The target was the FAD assembly factor SdhE from Shewanella oneidensis: MELMNIARVRWACRRGMLELDVLFQPFVDNVYQDLSDEDKVLFIRLLECEDPELFAWFMGHEVCPDPELARMVVQVRGRAAP

The starting binder was a nanobody of 118 residues, numbered here sequentially rather than by an antibody scheme: EVQLVESGGGLVQPGGSLTLSCAASGFTLSIYRMAWYRQAPGKKRELVAGINTYGATYYMDSVKGRFTISRDNAKNSVYLQMNSLRAEDTAVYYCAATKSPVGEPDYWGQGTLVTVSS

Here is the predicted structure of the unmutated complex.
């Protein structure tokens, strides 16, 4: 899978849901470009998920069942305690 | 048959304004993420603005504050208001629709030419 350009990634990060936007926007602005190609692909896979799933994982209501995506959730959320 | 048809392009002087329209037929625009792309001669097509199904918008940095994307689901249409036009905005503008936030567009329009020149 070829990597999406940054403009498309930024647009994919714009969910219109405050809880998600406050996490995704700083990540794509400050962290995404420094990720390995493997982790960039993983972040893009995370963005394909539905907003209710993402909300549940980022708020700590559920644990993401995919170990690779779960690692990316931790990276995007940063060091905030669950 | 599914179609996206752009209109509203033309010749305009720097500092001028244009409104582009994109009318969808053969599908319901309201369940699609809609975007405007542009392609200048010799350059790759680039994302200009997008609007998701919730109405949340995205703009490339060089057009923020000058361009406004909007959708009118009752008319099955999306619009791009372009103000304070510059020579660098000269391009063929394409309307695109996608269901996936990360996928390639499912549908493309034919394009409408915008020329910004004295």
């Amino acid at each position: 899978m070829e990597l999406m350009n940054i403009a498309r990634v930024r647009w994919a990060c714009r969910r219109g849901m405050l809880e998600l936007d406050v996490l995704f926007q700083p990540f794509v602005d400050n962290v995404y470009q420094d990720l390995s190609d493997e982790d960039k692909v993983l972040f893009i896979r995370l963005l394909e998920c539905e907003d209710p799933e993402l909300f549940a994982w980022f708020m700590g209501h559920e644990v993401c069942p995919d170990p690779e995506l779960a690692r990316m959730v931790v990276q995007v959320r940063g060091r905030a305690a669950p | 048959e599914v179609q996206l048809v752009e209109s509203g392009g033309g010749l305009v002087q720097p500092g001028g304004s244009l409104t582009l329209s994109c009318a969808a037929s053969g599908f319901t625009l309201s369940i699609y993420r809609m975007a405007w792309y542009r392609q200048a001669p010799g350059k790759k097509r680039e994302l200009v603005a997008g609007i998701n199904t919730y109405g949340a918008t995205y703009y490339m940095d060089s057009v923020k504050g000058r361009f406004t994307i909007s959708r009118d689901n009752a008319k099955n249409s999306v619009y791009l208001q372009m103000n304070s036009l510059r020579a660098e905005d000269t391009a063929v503008y394409y309307c695109a629709a996608t269901k996936s936030p990360v996928g390639e567009p499912d549908y493309w329009g034919q394009g409408t030419l915008v020329t910004v020149s004295s």

The site combined an arginine-rich stretch of the target, running from a helix (A7, R8, R10, W11, A12) into a loop (R14 to M17), with M4 and a second helical patch (I44, L47, E48, D51). At the start, binder R33, A35, L47 and Y58 surrounded target W11. In CDR2, binder N52 hydrogen-bonded to the backbone of target R14 and R15. In CDR3, binder V102 lay against target M4, I44, L47 and E48, while the backbone of binder V102 and G103 and the side chain of binder E104 held target R8.

All structures and outcomes here were computed, and none was measured in an assay. Each step made one mutation in the binder and was compared with the baseline, the best design up to that point.

Step 1, T57->Y in CDR2, was predicted to weaken binding. The position kept its backbone hydrogen bond to target R14, but binder N52 lost its bond to target R15, and binder A56 and Y58 came away from target R14 and R10, respectively. The bulky ring probably unsettled its neighbors.

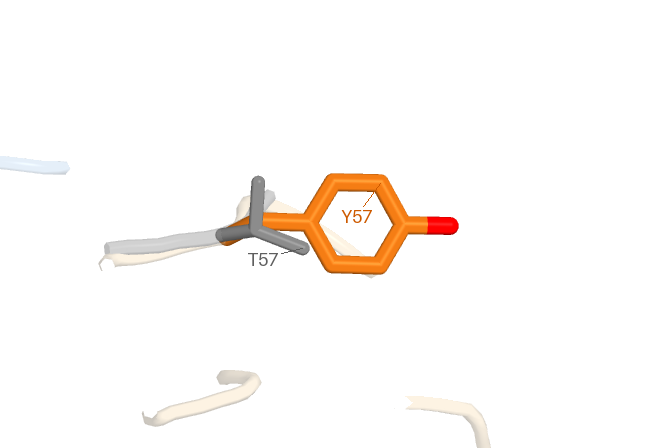
T57->Y, with the old side chain gray and the new one orange; target residues, blue in close-ups, are too distant to appear here. Dashes in these pictures mark polar contacts in a single prediction; the text counts only contacts that most of the models share.

In step 2, V102->T in CDR3 left predicted binding about the same. Threonine, branched like valine and similar in size, kept the same contacts and added a hydrogen bond to target E48. Binder D61 also paired with target R10, although binder K64 brought a like charge near that arginine. The baseline kept valine.

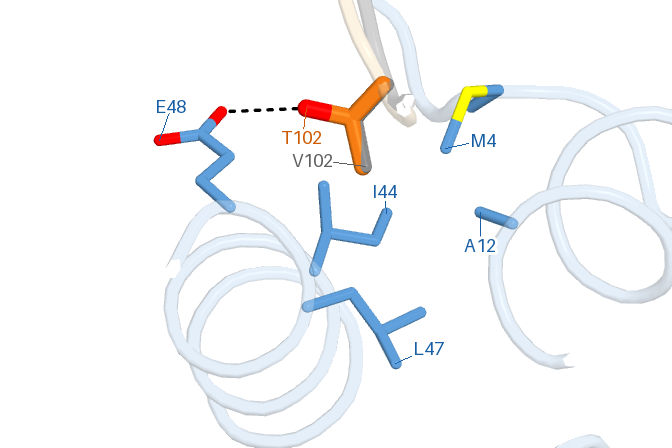
V102->T among target M4, A12, I44, L47 and E48.

Step 3 made A56->V in CDR2, which was computed to be unfavorable. Valine rested on target R14 as alanine had, but binder N52 lost its bond to target R15 and binder Y58 left target R10. This suggested little spare room beside the target loop.

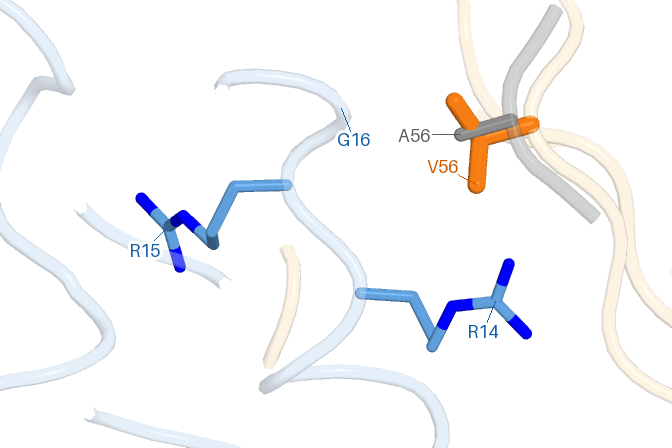
A56->V beside target R14, R15 and G16.

With Y54->A in step 4, predicted binding was essentially unchanged. This CDR2 tyrosine had only grazed target R15 and D51, so its ring apparently contributed little. Binder P101 gained contact with target E48, while binder Y58 lost contact with target R10.

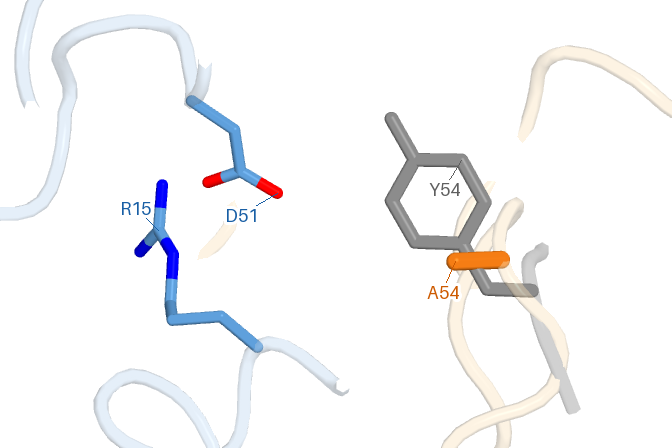
Y54->A with target R15 and D51.

Step 5, N52->D, was predicted to weaken binding. Asparagine had bonded to the backbone of target R14 and R15, whereas the mutant could not be placed reliably on the target. Aspartate lacks the amide's hydrogen-bond donor, which may have mattered more here than a negative charge near arginines.

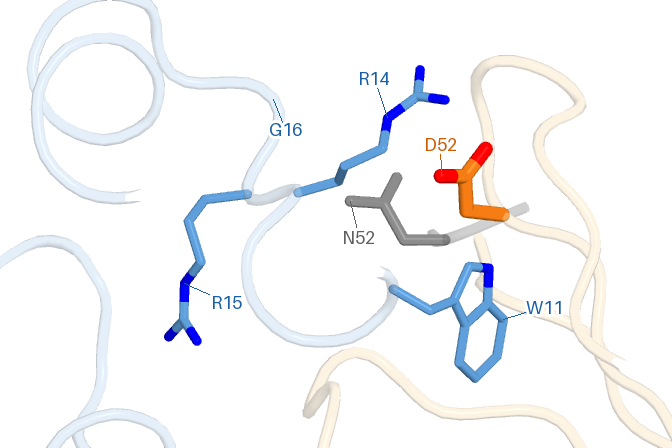
N52->D with target W11, R14, R15 and G16.

In step 6, A56->Q made predicted binding weaker. Glutamine traded packing on target R14 for hydrogen bonds to target D21 and the G16 backbone, and binder Y54 settled against target R15 and G16. However, binder L47, N52 and Y58 lost their respective contacts with target R8, R15 and R10. The new bonds apparently did not repay that disruption.

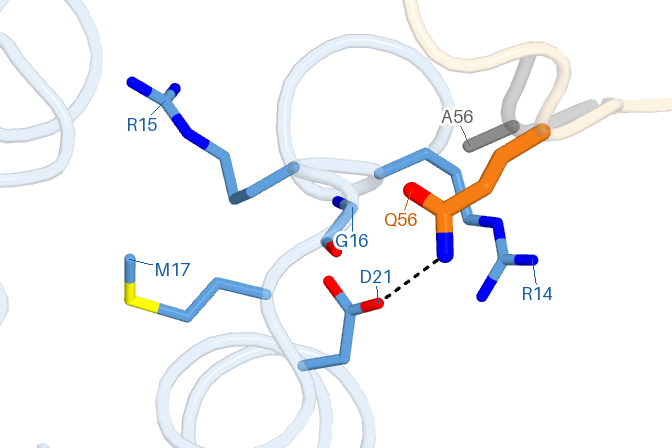
A56->Q near target R14, R15, G16, M17 and D21.

Step 7, A56->W, was computed to be unfavorable. No dependable bound arrangement emerged, so the new contacts could not be read. Together with valine and glutamine, tryptophan suggested that this spot beside target R14 needed a small residue.

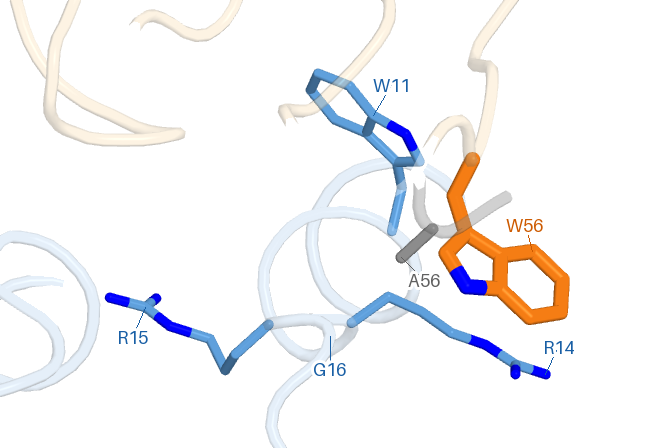
A56->W with target W11, R14, R15 and G16.

T57->Q, in step 8, made no appreciable difference to predicted binding. The backbone bond to target R14 survived. Binder Y58 gained a hydrogen bond to the backbone of target A7 and binder D61 a salt bridge to target R10, perhaps offset by binder P101 and V102 leaving target A12 and I44.

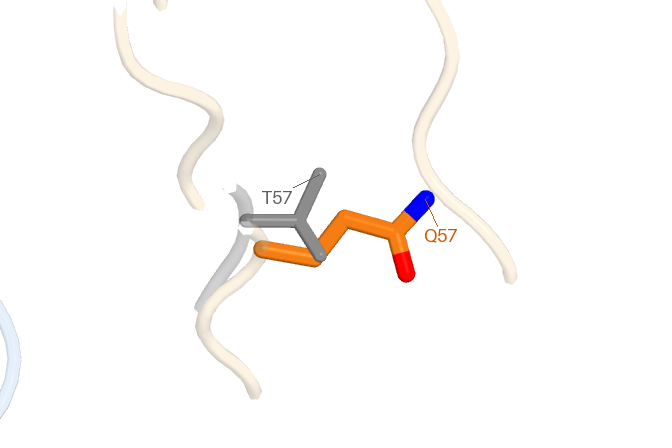
T57->Q, with no target residue near enough to draw.

Step 9 made M34->S in CDR1, which was computed to be neutral. Both side chains had only marginal contact with target W11. Binder Y58 lost its packing on target R10, as in step 4, suggesting that this contact alone counted for little.

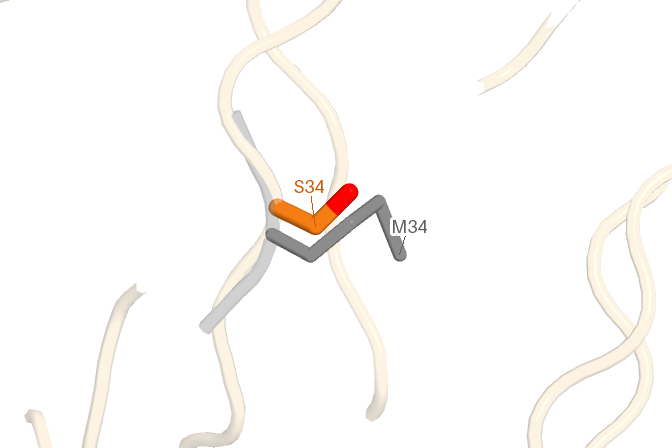
M34->S, with no target residue in drawing range.

In step 10, G103->A in CDR3 was predicted to strengthen binding slightly, and it entered the baseline. The backbone bond to target R8 persisted and no contact changed, so the contacts did not explain the gain. Alanine is less flexible than glycine and may have steadied the loop.

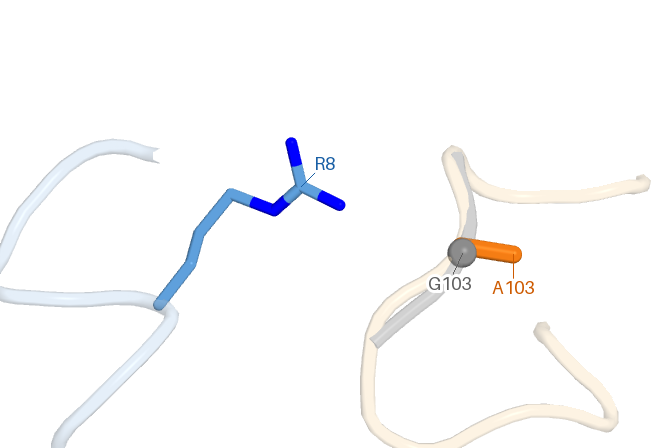
G103->A next to target R8.

Step 11, E104->W, left predicted binding level with the new baseline. A salt bridge to target R8 gave way to packing on the same arginine, whose flat guanidinium group can suit an aromatic partner. Around target W11, binder R33 and A35 lost contact while binder N52 gained it, and binder Y58 met target A7. Glutamate was retained.

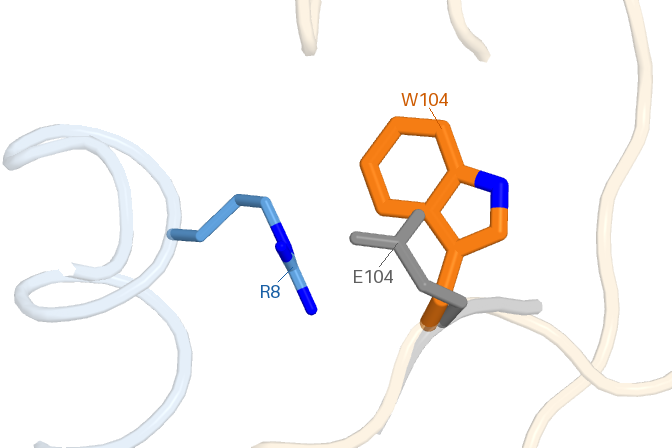
E104->W alongside target R8.

With A35->V in step 12, predicted binding was weaker. This CDR1 position still touched target W11, but binder R33 no longer did, and binder N52 lost its bond to target R14. New hydrogen bonds from binder Y54 to target R15 and D51 did not compensate. The extra bulk may have altered how the target's tryptophan was seated.

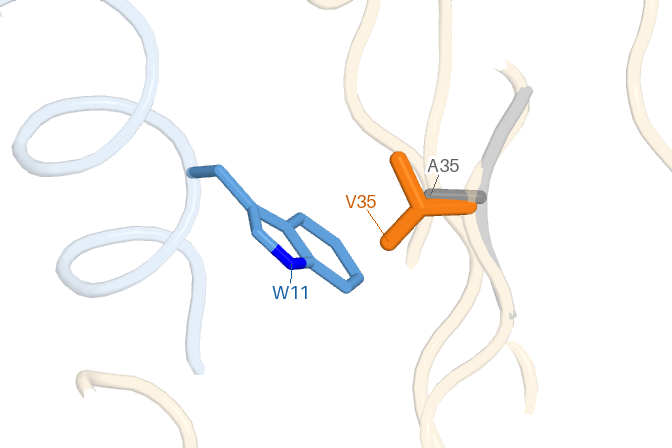
A35->V beside target W11.

Step 13, T57->D, was computed to be neither favorable nor unfavorable. Aspartate kept the backbone bond to target R14 and added a salt bridge to it, but binder N52 lost its own bond to that residue. Position 57 seemed to work mainly through its backbone, accepting these polar side chains more readily than tyrosine.

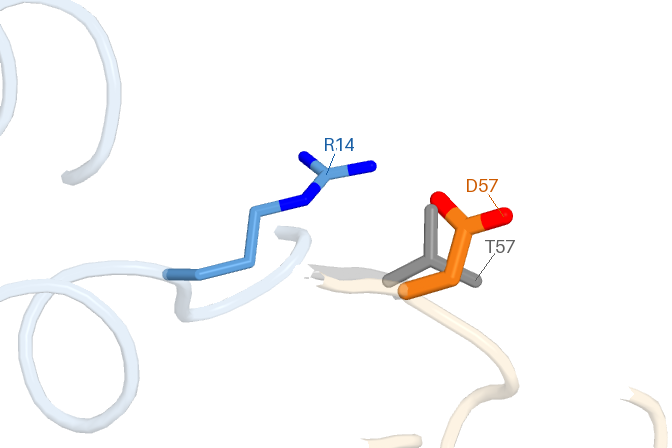
T57->D with target R14.

In step 14, Y54->K was predicted to strengthen binding and was carried forward. Where tyrosine had merely brushed target R15 and D51, lysine formed a salt bridge with D51, and no other contact was lost. Because removing the ring with alanine had been neutral, the gain probably came from a long, positive side chain reaching an acidic partner.

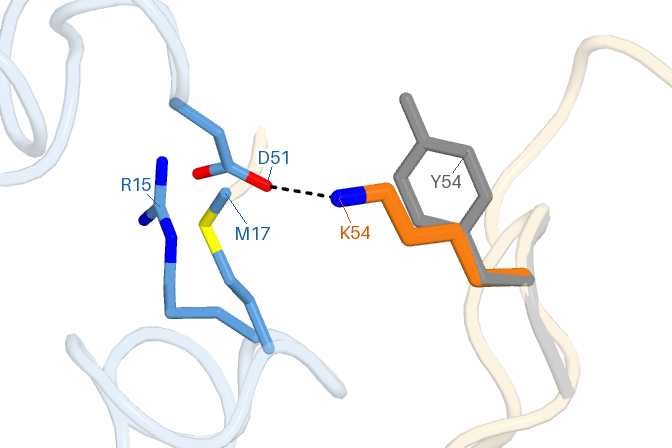
Y54->K near target R15, M17 and D51.

Step 15 made V102->K, and predicted binding was far weaker. Valine had nestled among target M4, I44, L47 and E48, but the lysine variant gave no trustworthy placement. A long, charged side chain was probably a poor match for this largely nonpolar patch beside target R8, even with target E48 nearby.

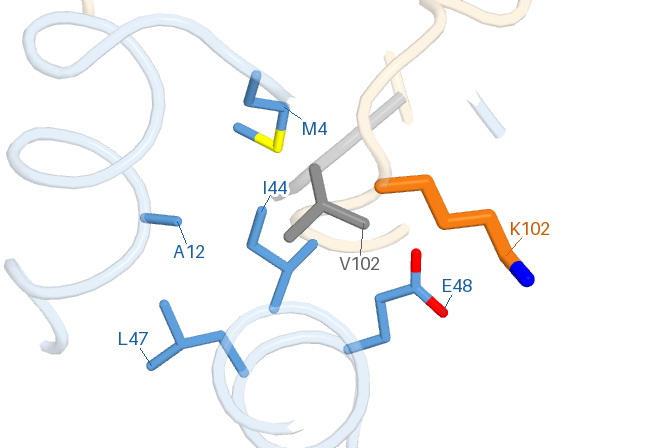
V102->K with target M4, A12, I44, L47 and E48.

T53->P in CDR2, step 16, was computed to be slightly favorable and joined the baseline. Neither residue made lasting contact with the target. Elsewhere, binder R33 gained a hydrogen bond to the backbone of target W11, and binder L47 left target A7. The benefit was presumably indirect, perhaps from proline restraining the loop between binder N52 and K54.

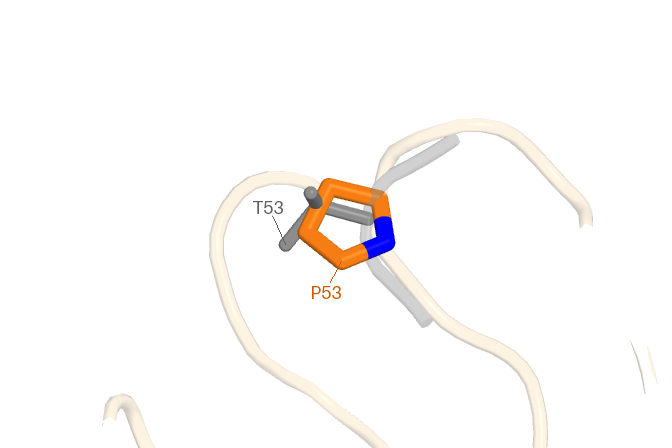
T53->P, with no target residue close enough to show.

Step 17, V102->Y, was predicted to weaken binding greatly. Tyrosine reached target A12 and bonded to the backbone of target V9, but gave up target M4 and the backbone bond to target R8. The binder shifted: its R33 and L47 lost hold of target W11, and R33 moved near the like charge of target R15. Fitting the ring seemed to displace the wider interface, despite some new hydrogen bonds.

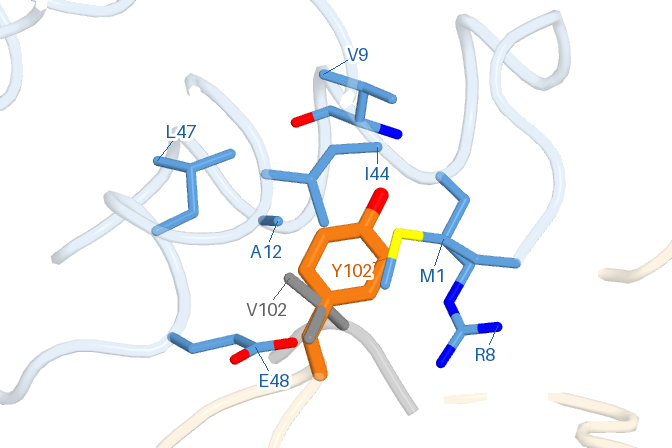
V102->Y among target M1, R8, V9, A12, I44, L47 and E48.

In step 18, S100->N in CDR3 had little effect on predicted binding and was not kept. Asparagine turned a glancing contact with target E48 into a hydrogen bond, and binder L47 regained target A7. Binder V102 lost contact with target L47, which may have cancelled any benefit.

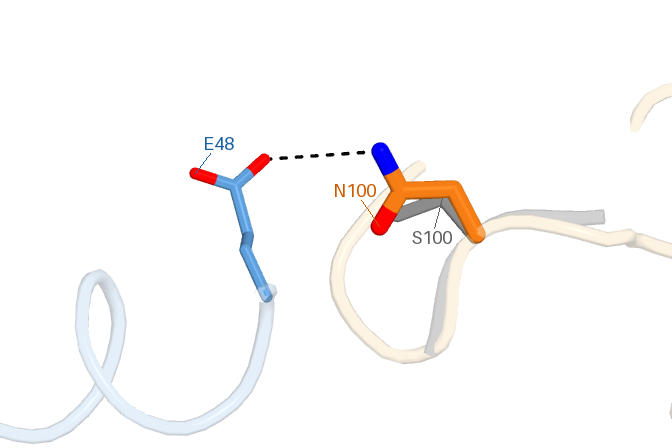
S100->N next to target E48.

Step 19, V102->M, was computed to be unfavorable. Methionine kept target I44 and E48 but exchanged target M4 and L47 for packing on target M1, R8, V9 and A12. Binder S100 and E104 also gained hydrogen bonds, to target E48 and M1. A compact fit appeared to matter more at this position than greater reach or hydrophobicity alone.

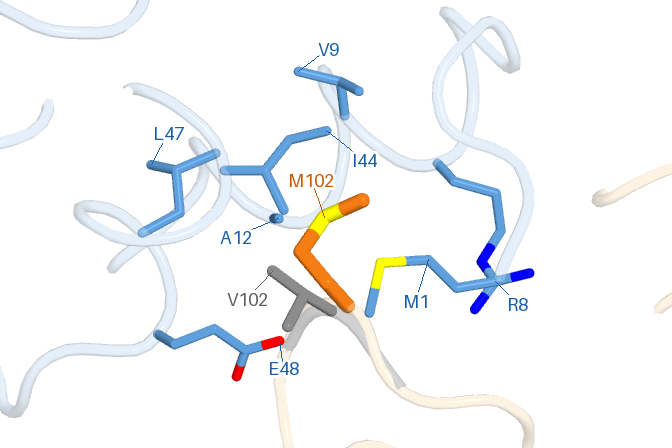
V102->M among target M1, R8, V9, A12, I44, L47 and E48.

The best design combined G103->A, Y54->K and T53->P: EVQLVESGGGLVQPGGSLTLSCAASGFTLSIYRMAWYRQAPGKKRELVAGINPKGATYYMDSVKGRFTISRDNAKNSVYLQMNSLRAEDTAVYYCAATKSPVAEPDYWGQGTLVTVSS

Its predicted binding was far stronger than that of the starting nanobody, although confidence in the modelled interface was only moderate.

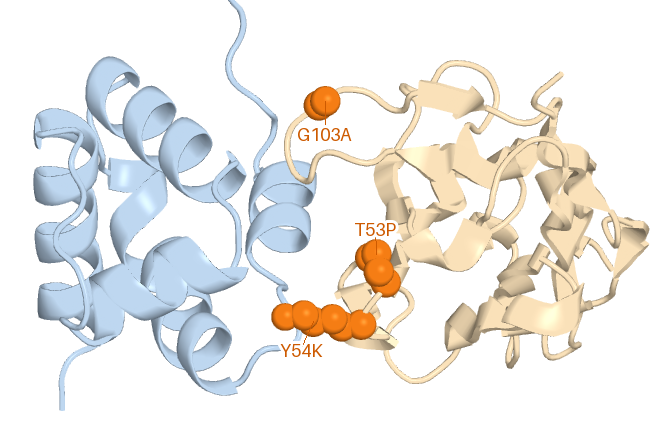
The whole final complex, with the target pale blue, the binder pale orange and the side chains of binder P53, K54 and A103 as orange spheres.

Overall, the predictions favored a binder that surrounded target W11 with the long, aliphatic and aromatic side chains of R33, L47 and Y58. Along the target's R14 and R15, they favored an amide at binder position 52 and a backbone bond from position 57, while target D51 was best met by lysine at binder position 54. The patch around target I44 suited a compact, branched residue at binder position 102, either valine or threonine. Target R8 was held by the binder backbone at 102 and 103, with glutamate or tryptophan serving about equally at 104. Proline at 53 and alanine at 103 each helped slightly, possibly by stiffening the binder's loops.

The predictions disfavored enlarging the binder's alanines at 35 and 56, placing aspartate at 52 or tyrosine at 57, and putting long or bulky side chains at 102. Adding negative charge near the target's arginines brought no gain in either case tried. New polar contacts often came with losses elsewhere, whereas the salt bridge to target D51, which accompanied the clearest predicted gain, left the rest of the interface intact.